# Nanobody substitutions against an SMI1/KNR4 family protein

Target, an SMI1/KNR4 family protein: MNGDRIRVEQTLTAWHRIETWLGEYAPRSHRRLPPPASEEEIRAVERELDLVIPADVRAFYRLHNGTGPDADFEWPTWDGPLPIPEGAWDPEQDPSGYVLPDGGIGPLEKVTYWIDGPAGYGREEEPQQRYLAFVASDPDGFYGLFADCTPGAGYGGLGSYAEADVPTPGSWPSFAAYLTAVADALHDGRGVGTDTDVPGVLHRSLLWDDPRSPSQQDWEPFRG

Starting nanobody, numbered sequentially along its chain like the target: QVQLQESGGGLVQAGGSLRLSCAASRSLSNPVIMNWYRQPPGMQRELVATILSAANINYADSVKGRFTISRDRARNTVYLQMNSLKPEDTGVYYCNAIKLHPGIGSYNDYWGQGTQVTVSS

Backbone model:
Amino acid sequence: MNGDRIRVEQTLTAWHRIETWLGEYAPRSHRRLPPPASEEEIRAVERELDLVIPADVRAFYRLHNGTGPDADFEWPTWDGPLPIPEGAWDPEQDPSGYVLPDGGIGPLEKVTYWIDGPAGYGREEEPQQRYLAFVASDPDGFYGLFADCTPGAGYGGLGSYAEADVPTPGSWPSFAAYLTAVADALHDGRGVGTDTDVPGVLHRSLLWDDPRSPSQQDWEPFRG
Amino acid sequence: QVQLQESGGGLVQAGGSLRLSCAASRSLSNPVIMNWYRQPPGMQRELVATILSAANINYADSVKGRFTISRDRARNTVYLQMNSLKPEDTGVYYCNAIKLHPGIGSYNDYWGQGTQVTVSS
């Protein structure tokens, strides 16, 4: 299909721009990129989840089975005015897989059980719904982006999901459009859309963070 | 660059209701904890309500059953519905956003300018 071919070409072009940037400025993030998923792994996920992965997302998995490792994280609980520990960077953690402003792309083995989380909300009332939660801002897959694999007009778009909320389709028209926006923002040293986070480097890894109030002292914004 | 803007404060009689809103000027990537604090006259700022998700909501004991926090993610807005108001609820109410970075165990911390709530007897 001509639209699929164009989106695949757009995705591969955008990812090449991102990967080249990683090799130059964030070598730890670059080094940790996984090898490709096999065609058998991709088809097995489609069968297990009863969905068809969009062509542009599939093209990414043919390059890399995700974007790399993530760090352990304990979710905050109610315990007072600041429910999370004041973070210092922990050199035993490896967050280098979080190369997108919305987090990291999960390996297919994680993606198969992230679907049981927030992206699956509403399936009982909408049994045709097929949301592939493949981008997560956290190791447990509680927050991030999904690919809308539901047959119909929304197929191939990206939406957002969050714990205990109804997933929201329509954030991006395609993964190709999302990656193109990320590659442009990365090259220019700016945020994607209205997001406060811009690209920067923390200990040789790409991290998107707010330059006016960074979450880590050693983080350096990239100046495109 | 994130600006949090509170609105909905004012003067109200004891027993009345107010609804505060806090709009973020930019979409904050999840996960984001949204908080309401208040500062009574001559006192320290105190946490009133917190929401991480619809399943993770907490309130100070002094407001339980009277106040309700909620979030509209599509509008980047959090609300505080305040019912059965008492003179003790008088103070400046602040919106606070804590944007988590789980991959590095860190966060960004954003504050609004505050909105005055005055409850007369």

All structures and outcomes here are computed predictions, untested by experiment.

## Round 1: methionine in place of Thr50, phenylalanine in place of Gly103, leucine in place of Tyr107

In the starting nanobody, CDR2 Thr50 rests on target Trp78. In CDR3, Gly103 grazes target Ala71, Pro95, Tyr98 and Ser137, and Tyr107 meets target Ile84.

The predicted consequence for complex formation is a loss. No reliable bound arrangement emerges, so crowding by phenylalanine is only a guess.

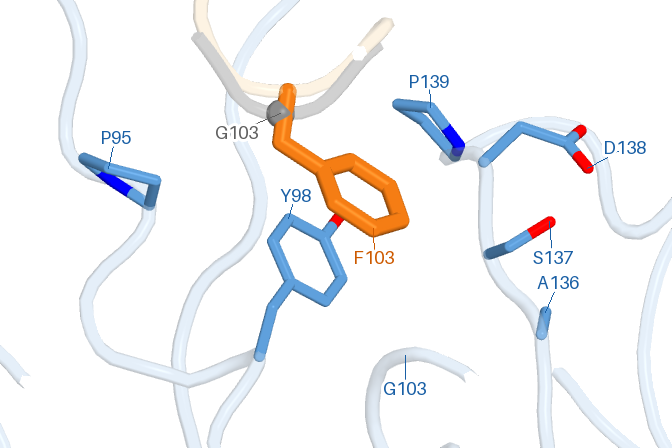
Phenylalanine in place of binder Gly103 near target Pro95 and Tyr98, with old side chains gray, new ones orange and target residues blue. These views use one predicted model apiece and draw its polar contacts as dashes; the text goes by what most predictions agree on, which may be fewer bonds.

## Round 2: arginine in place of Lys99, histidine in place of Asn108, asparagine in place of Tyr110

CDR3 Lys99 forms salt bridges with target Asp195 and Asp197. Asn108 hydrogen-bonds to target Asp209 and the Ser213 backbone, and Tyr110 to target Asp210.

This variant is expected to bind far less strongly. Its position on the target is uncertain, but these acidic partners may require precise donor geometry as well as complementary charge.

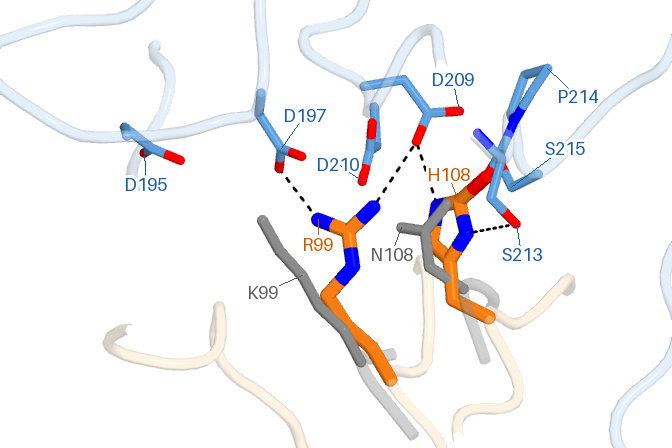
Arginine 99 and histidine 108 near target Asp195, Asp197 and Asp209.

## Round 3: threonine in place of Ser29, asparagine in place of Gly105, alanine in place of Ser106

CDR1 Ser29 hydrogen-bonds to target Asp195. In CDR3, Gly105 skims target Phe73, while Ser106 lies against target Ser215 and Gln216, hydrogen-bonding to the former.

The substitutions enhance predicted affinity, making this the current lead. Thr29 keeps its bond, Asn105 reaches target Pro85, and binder Ile33 gains target Trp78. Ala106 retains its packing without the hydrogen bond, suggesting that the hydroxyl is dispensable.

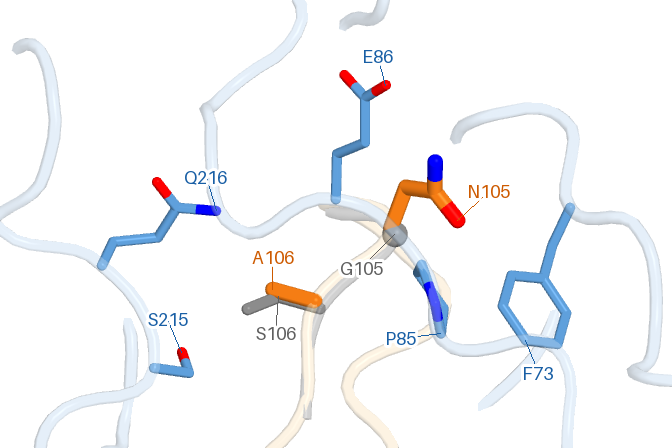
Asparagine 105 and alanine 106 near target Pro85, Ser215 and Gln216.

## Round 4: valine in place of Leu100, isoleucine in place of Pro102

CDR3 Leu100 contacts target Trp75, and Pro102 sits against target Phe73 and Asp138.

The computed effect on complex formation is a large loss. Both replacements keep those partners and add an aromatic neighbor, so contacts do not explain it. Losing proline's rigidity or adding β-branching may disturb the loop.

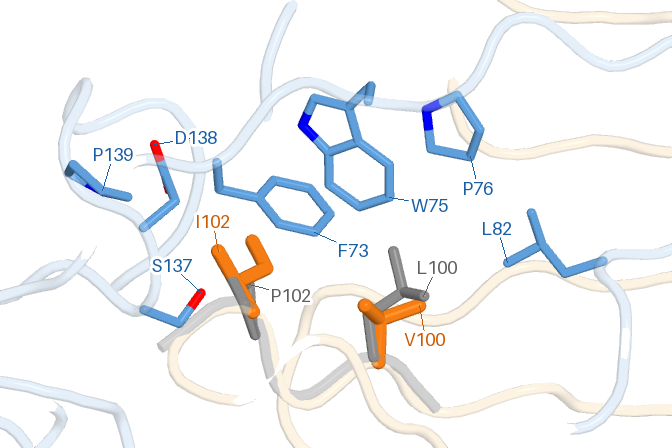
Valine 100 and isoleucine 102 near target Phe73 and Trp75.

## Round 5: tyrosine in place of Ile33, serine in place of Tyr110

CDR1 Ile33 nestles among target Pro76, Trp78 and Leu82. Binder Tyr110 bonds to target Asp210.

The variant is predicted to bind much more weakly, and its placement is unresolved. Tyrosine may overfill the hydrophobic patch, and serine is probably too short to reach the aspartate.

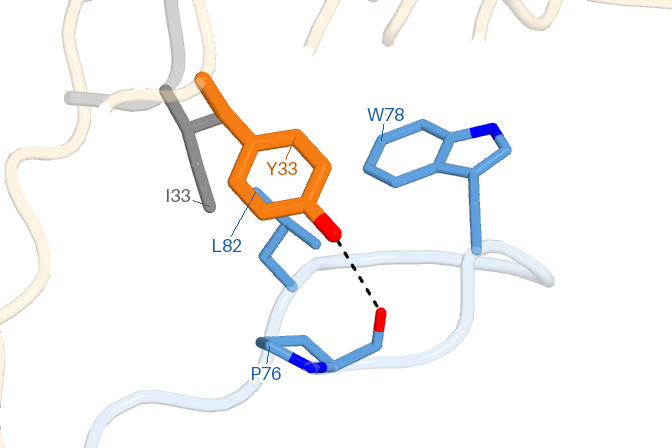
Tyrosine in place of Ile33 near target Pro76, Trp78 and Leu82.

## Round 6: serine in place of Thr29, alanine in place of Gly103, valine in place of Ile104

Binder Thr29 bonds to target Asp195, and Gly103 brushes the target around Pro95 and Tyr98. CDR3 Ile104 contacts target Trp89, Pro95, Leu202, Leu207 and Gln216.

These substitutions raise modelled affinity and are carried forward. Ala103 now packs against target Pro95 and Tyr98, its methyl plausibly filling a small gap. Val104 keeps target Pro95, Leu207 and Gln216, though Ala106 loses the last. In CDR1, Ser27 gains backbone-to-backbone bonds with target Thr194 and Thr196, and Leu28 meets that same Thr196. No single substitution can take the credit.

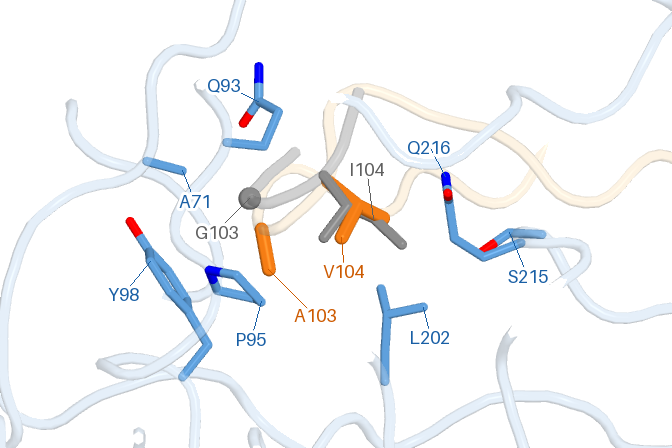
Alanine 103 and valine 104 near target Pro95, Tyr98 and Gln216.

## Round 7: tyrosine in place of Arg26, lysine in place of Ala54, valine in place of Ala103

CDR1 Arg26 bonds to the target backbone at Thr194 and Asp195. CDR2 Ala54 touches target Ala164 and bonds through its backbone to target Asp165. Ala103 contacts target Pro95 and Tyr98.

For complex formation, the prediction is a large loss. Val103 keeps its partners, but Tyr26 finds no lasting contact and Lys54 loses the backbone bond. The recent Ser27 and Leu28 contacts also vanish, suggesting that a loosened CDR1 outweighs gains elsewhere.

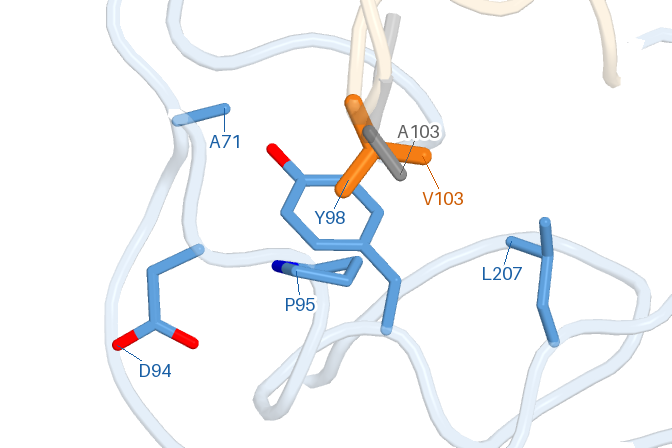
Valine in place of Ala103 near target Pro95 and Tyr98.

## Round 8: glycine in place of Ala54, phenylalanine in place of His101

Binder Ala54 engages target Ala164 and Asp165, while CDR3 His101 lies against target Asp209 and Ser215.

This variant is expected to bind less strongly. Gly54 keeps only the backbone bond. Phe101 keeps histidine's partners, but binder Asn108 loses its bond to target Asp209, so a nonpolar ring may suit this polar corner poorly.

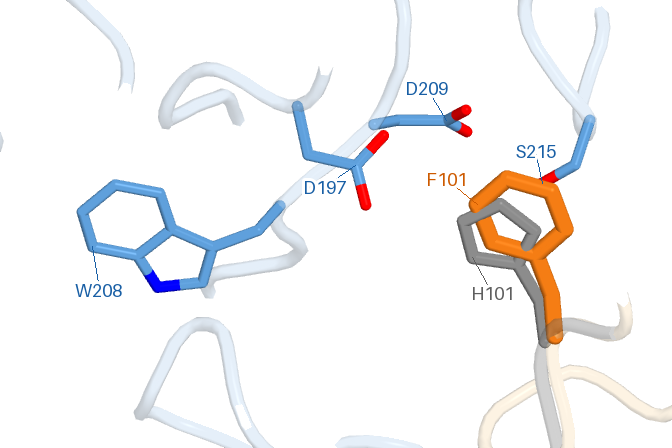
Phenylalanine in place of His101 near target Asp209 and Ser215.

## Round 9: methionine in place of Leu28, glutamine in place of Leu52, glycine in place of His101

Binder Leu28 touches target Thr196, and His101 meets target Asp209 and Ser215. CDR2 Leu52 sits among target Trp75, Trp78 and Tyr143.

The substitutions sharply reduce predicted affinity, leaving no trustworthy complex to inspect. Polar glutamine may suit the aromatic cluster poorly, and glycine may slacken CDR3.

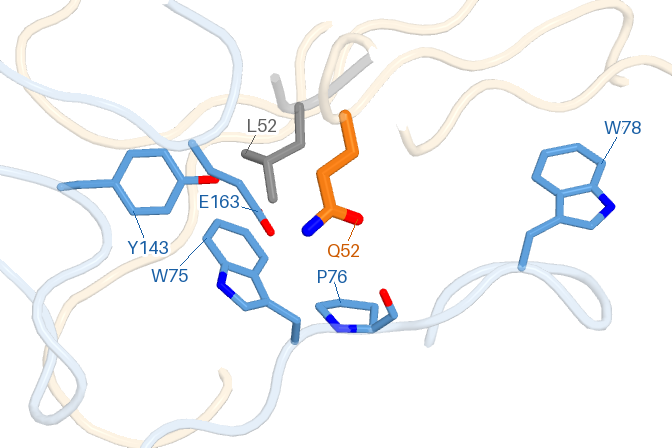
Glutamine in place of Leu52 near target Trp75, Trp78 and Tyr143.

## Round 10: asparagine in place of Ser29, methionine in place of Asn58, asparagine in place of Val104

Binder Ser29 bonds to target Asp195, CDR2 Asn58 rests on target Trp78, and Val104 contacts target Pro95, Leu207 and Gln216.

The modelled consequence for complex formation is a large loss. Asn29 keeps its bond, but Met58 scarcely reaches the tryptophan, and the Ser27 backbone bonds and Leu28 packing disappear. Asn104 trades target Pro95 and Leu207 for Leu202 and a backbone bond to Gln216, suggesting that a nonpolar side chain fits better.

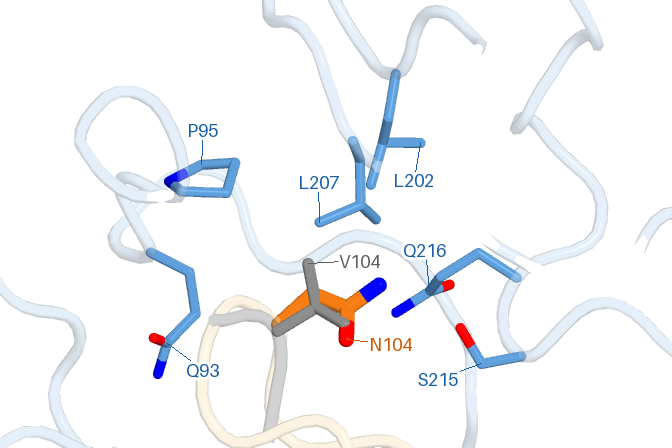
Asparagine in place of Val104 near target Pro95, Leu202 and Gln216.

## Round 11: methionine in place of Leu100, arginine in place of Tyr110

Binder Leu100 covers target Trp75 and Pro76, and Tyr110 bonds to target Asp210.

The variant is predicted to bind far less strongly. Met100 adds target Phe73, while Arg110, despite its charge, bonds to target Ser213 instead of the aspartate. Binder Val2, Arg26 and Leu28 also lose contacts at target Thr194 or Thr196, which may contribute.

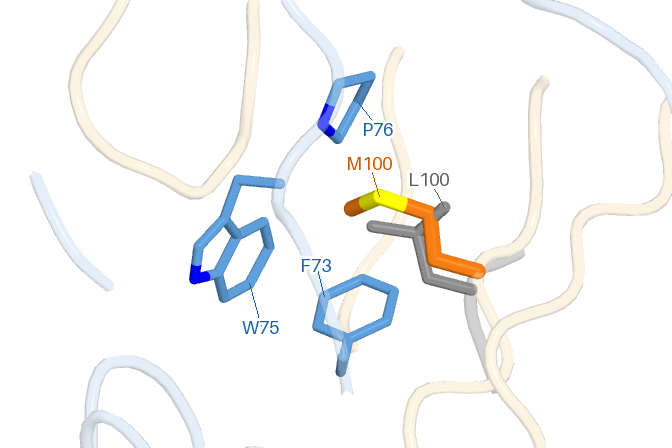
Methionine in place of Leu100 near target Phe73, Trp75 and Pro76.

## Round 12: isoleucine in place of Leu28, glycine in place of Ala106

Binder Leu28 leans on target Thr196, and Ala106 on target Ser215.

The substitutions enhance computed affinity, and this becomes the current lead. Both new residues make only glancing contact, and Ser29 loses its bond to target Asp195. However, binder Pro31 gains target Ser137, and the Val104 backbone bonds to target Gln216. Glycine may let the loop settle into that bond, although its contribution is not isolated.

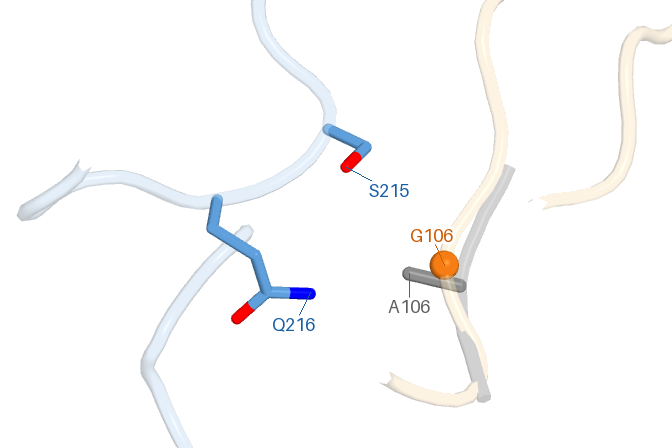
Glycine in place of Ala106 near target Ser215 and Gln216.

## Round 13: histidine in place of Ala54, methionine in place of Ala103, isoleucine in place of Val104

Binder Ala54 bonds through its backbone to target Asp165. Ala103 contacts target Pro95 and Tyr98, and Val104 meets target Pro95, Leu207 and Gln216.

The expected effect on complex formation is a large loss. His54 still bonds to the aspartate, Ile104 keeps valine's partners, and Met103 spreads onto target Asp70, Ala71 and Pro139. Binder Asn56 loses target Trp78 and Pro102 loses target Ser137, so the added bulk may displace neighbors.

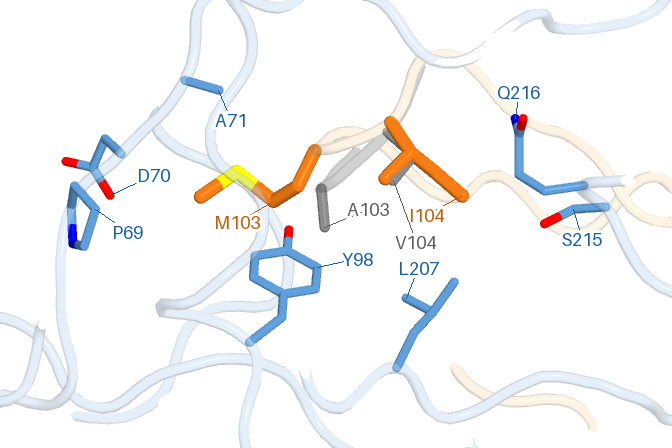
Methionine 103 and isoleucine 104 near target Ala71, Tyr98 and Leu207.

## Round 14: proline in place of Gly106, histidine in place of Tyr110

Binder Gly106 skims target Ser215 and Gln216, while Tyr110 bonds to target Asp210.

This variant is predicted to bind much more weakly and cannot be placed with confidence. Proline may restrict the loop unfavorably, and histidine may fall short of the aspartate.

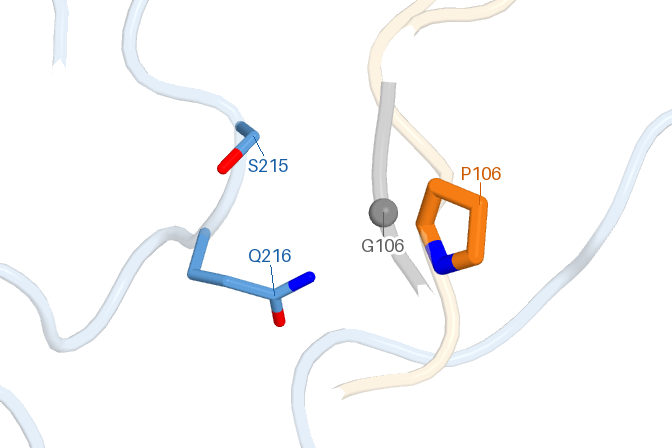
Proline in place of Gly106 near target Ser215 and Gln216.

## Round 15: leucine in place of Ser27, methionine in place of Leu100, valine in place of His101

Binder Ser27 pairs its backbone with target Thr194 and Thr196. Leu100 covers target Trp75 and Pro76, and His101 meets target Asp209 and Ser215.

The substitutions reduce predicted affinity. Leu27 preserves the pairing and Met100 adds target Phe73, but Val101 loses the aspartate. Binder Leu52 and Asn56 also leave target Trp78, and these losses plausibly outweigh the new contacts.

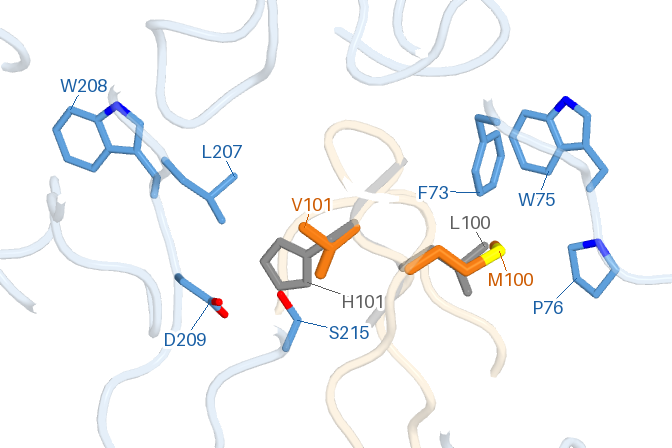
Methionine 100 and valine 101 near target Trp75, Asp209 and Ser215.

## The final design and what the predictions favor

The best design comes from round 12: QVQLQESGGGLVQAGGSLRLSCAASRSISNPVIMNWYRQPPGMQRELVATILSAANINYADSVKGRFTISRDRARNTVYLQMNSLKPEDTGVYYCNAIKLHPAVNGYNDYWGQGTQVTVSS

It carries Ile28, Ala103, Val104, Asn105 and Gly106. Its predicted binding is far better than at the start, and its interface is modelled confidently.

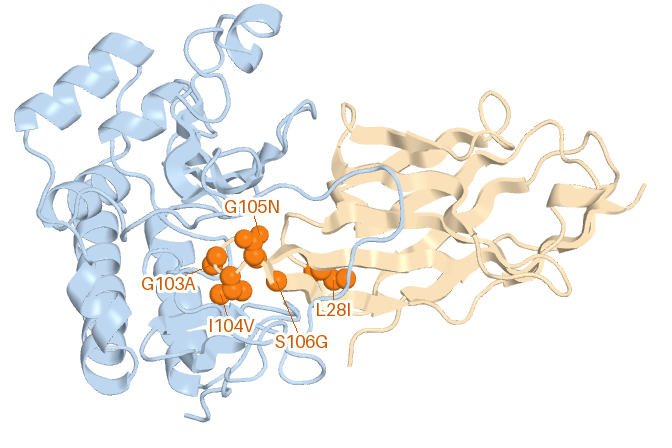
The final complex, with the target pale blue, the binder pale orange and side chains that differ from the start as orange spheres.

Because substitutions always come in groups, preferences at single positions are inferences. Along the target's acidic stretch, the predictions favor binder Arg26 and the Ser27 backbone against target Thr194 to Thr196, and Lys99 opposite target Asp197. They also favor polar His101 and Asn108 beside target Asp209, and Tyr110 reaching target Asp210.

Against target Phe73, Trp75, Trp78 and Tyr143, they favor the binder's nonpolar Pro31, Leu52, Leu100 and Pro102. Further along CDR3, compact residues fare best: alanine at 103, valine at 104 and glycine at 106, with Asn105 bonding to the backbone of target Asp72.

The predictions disfavor variants that replace Tyr110, Leu100, His101 or Ala54, exceed alanine's size at 103, put polar side chains at 52 or 104, or put proline at 106. On this target, extra contacts alone do not assure stronger predicted binding.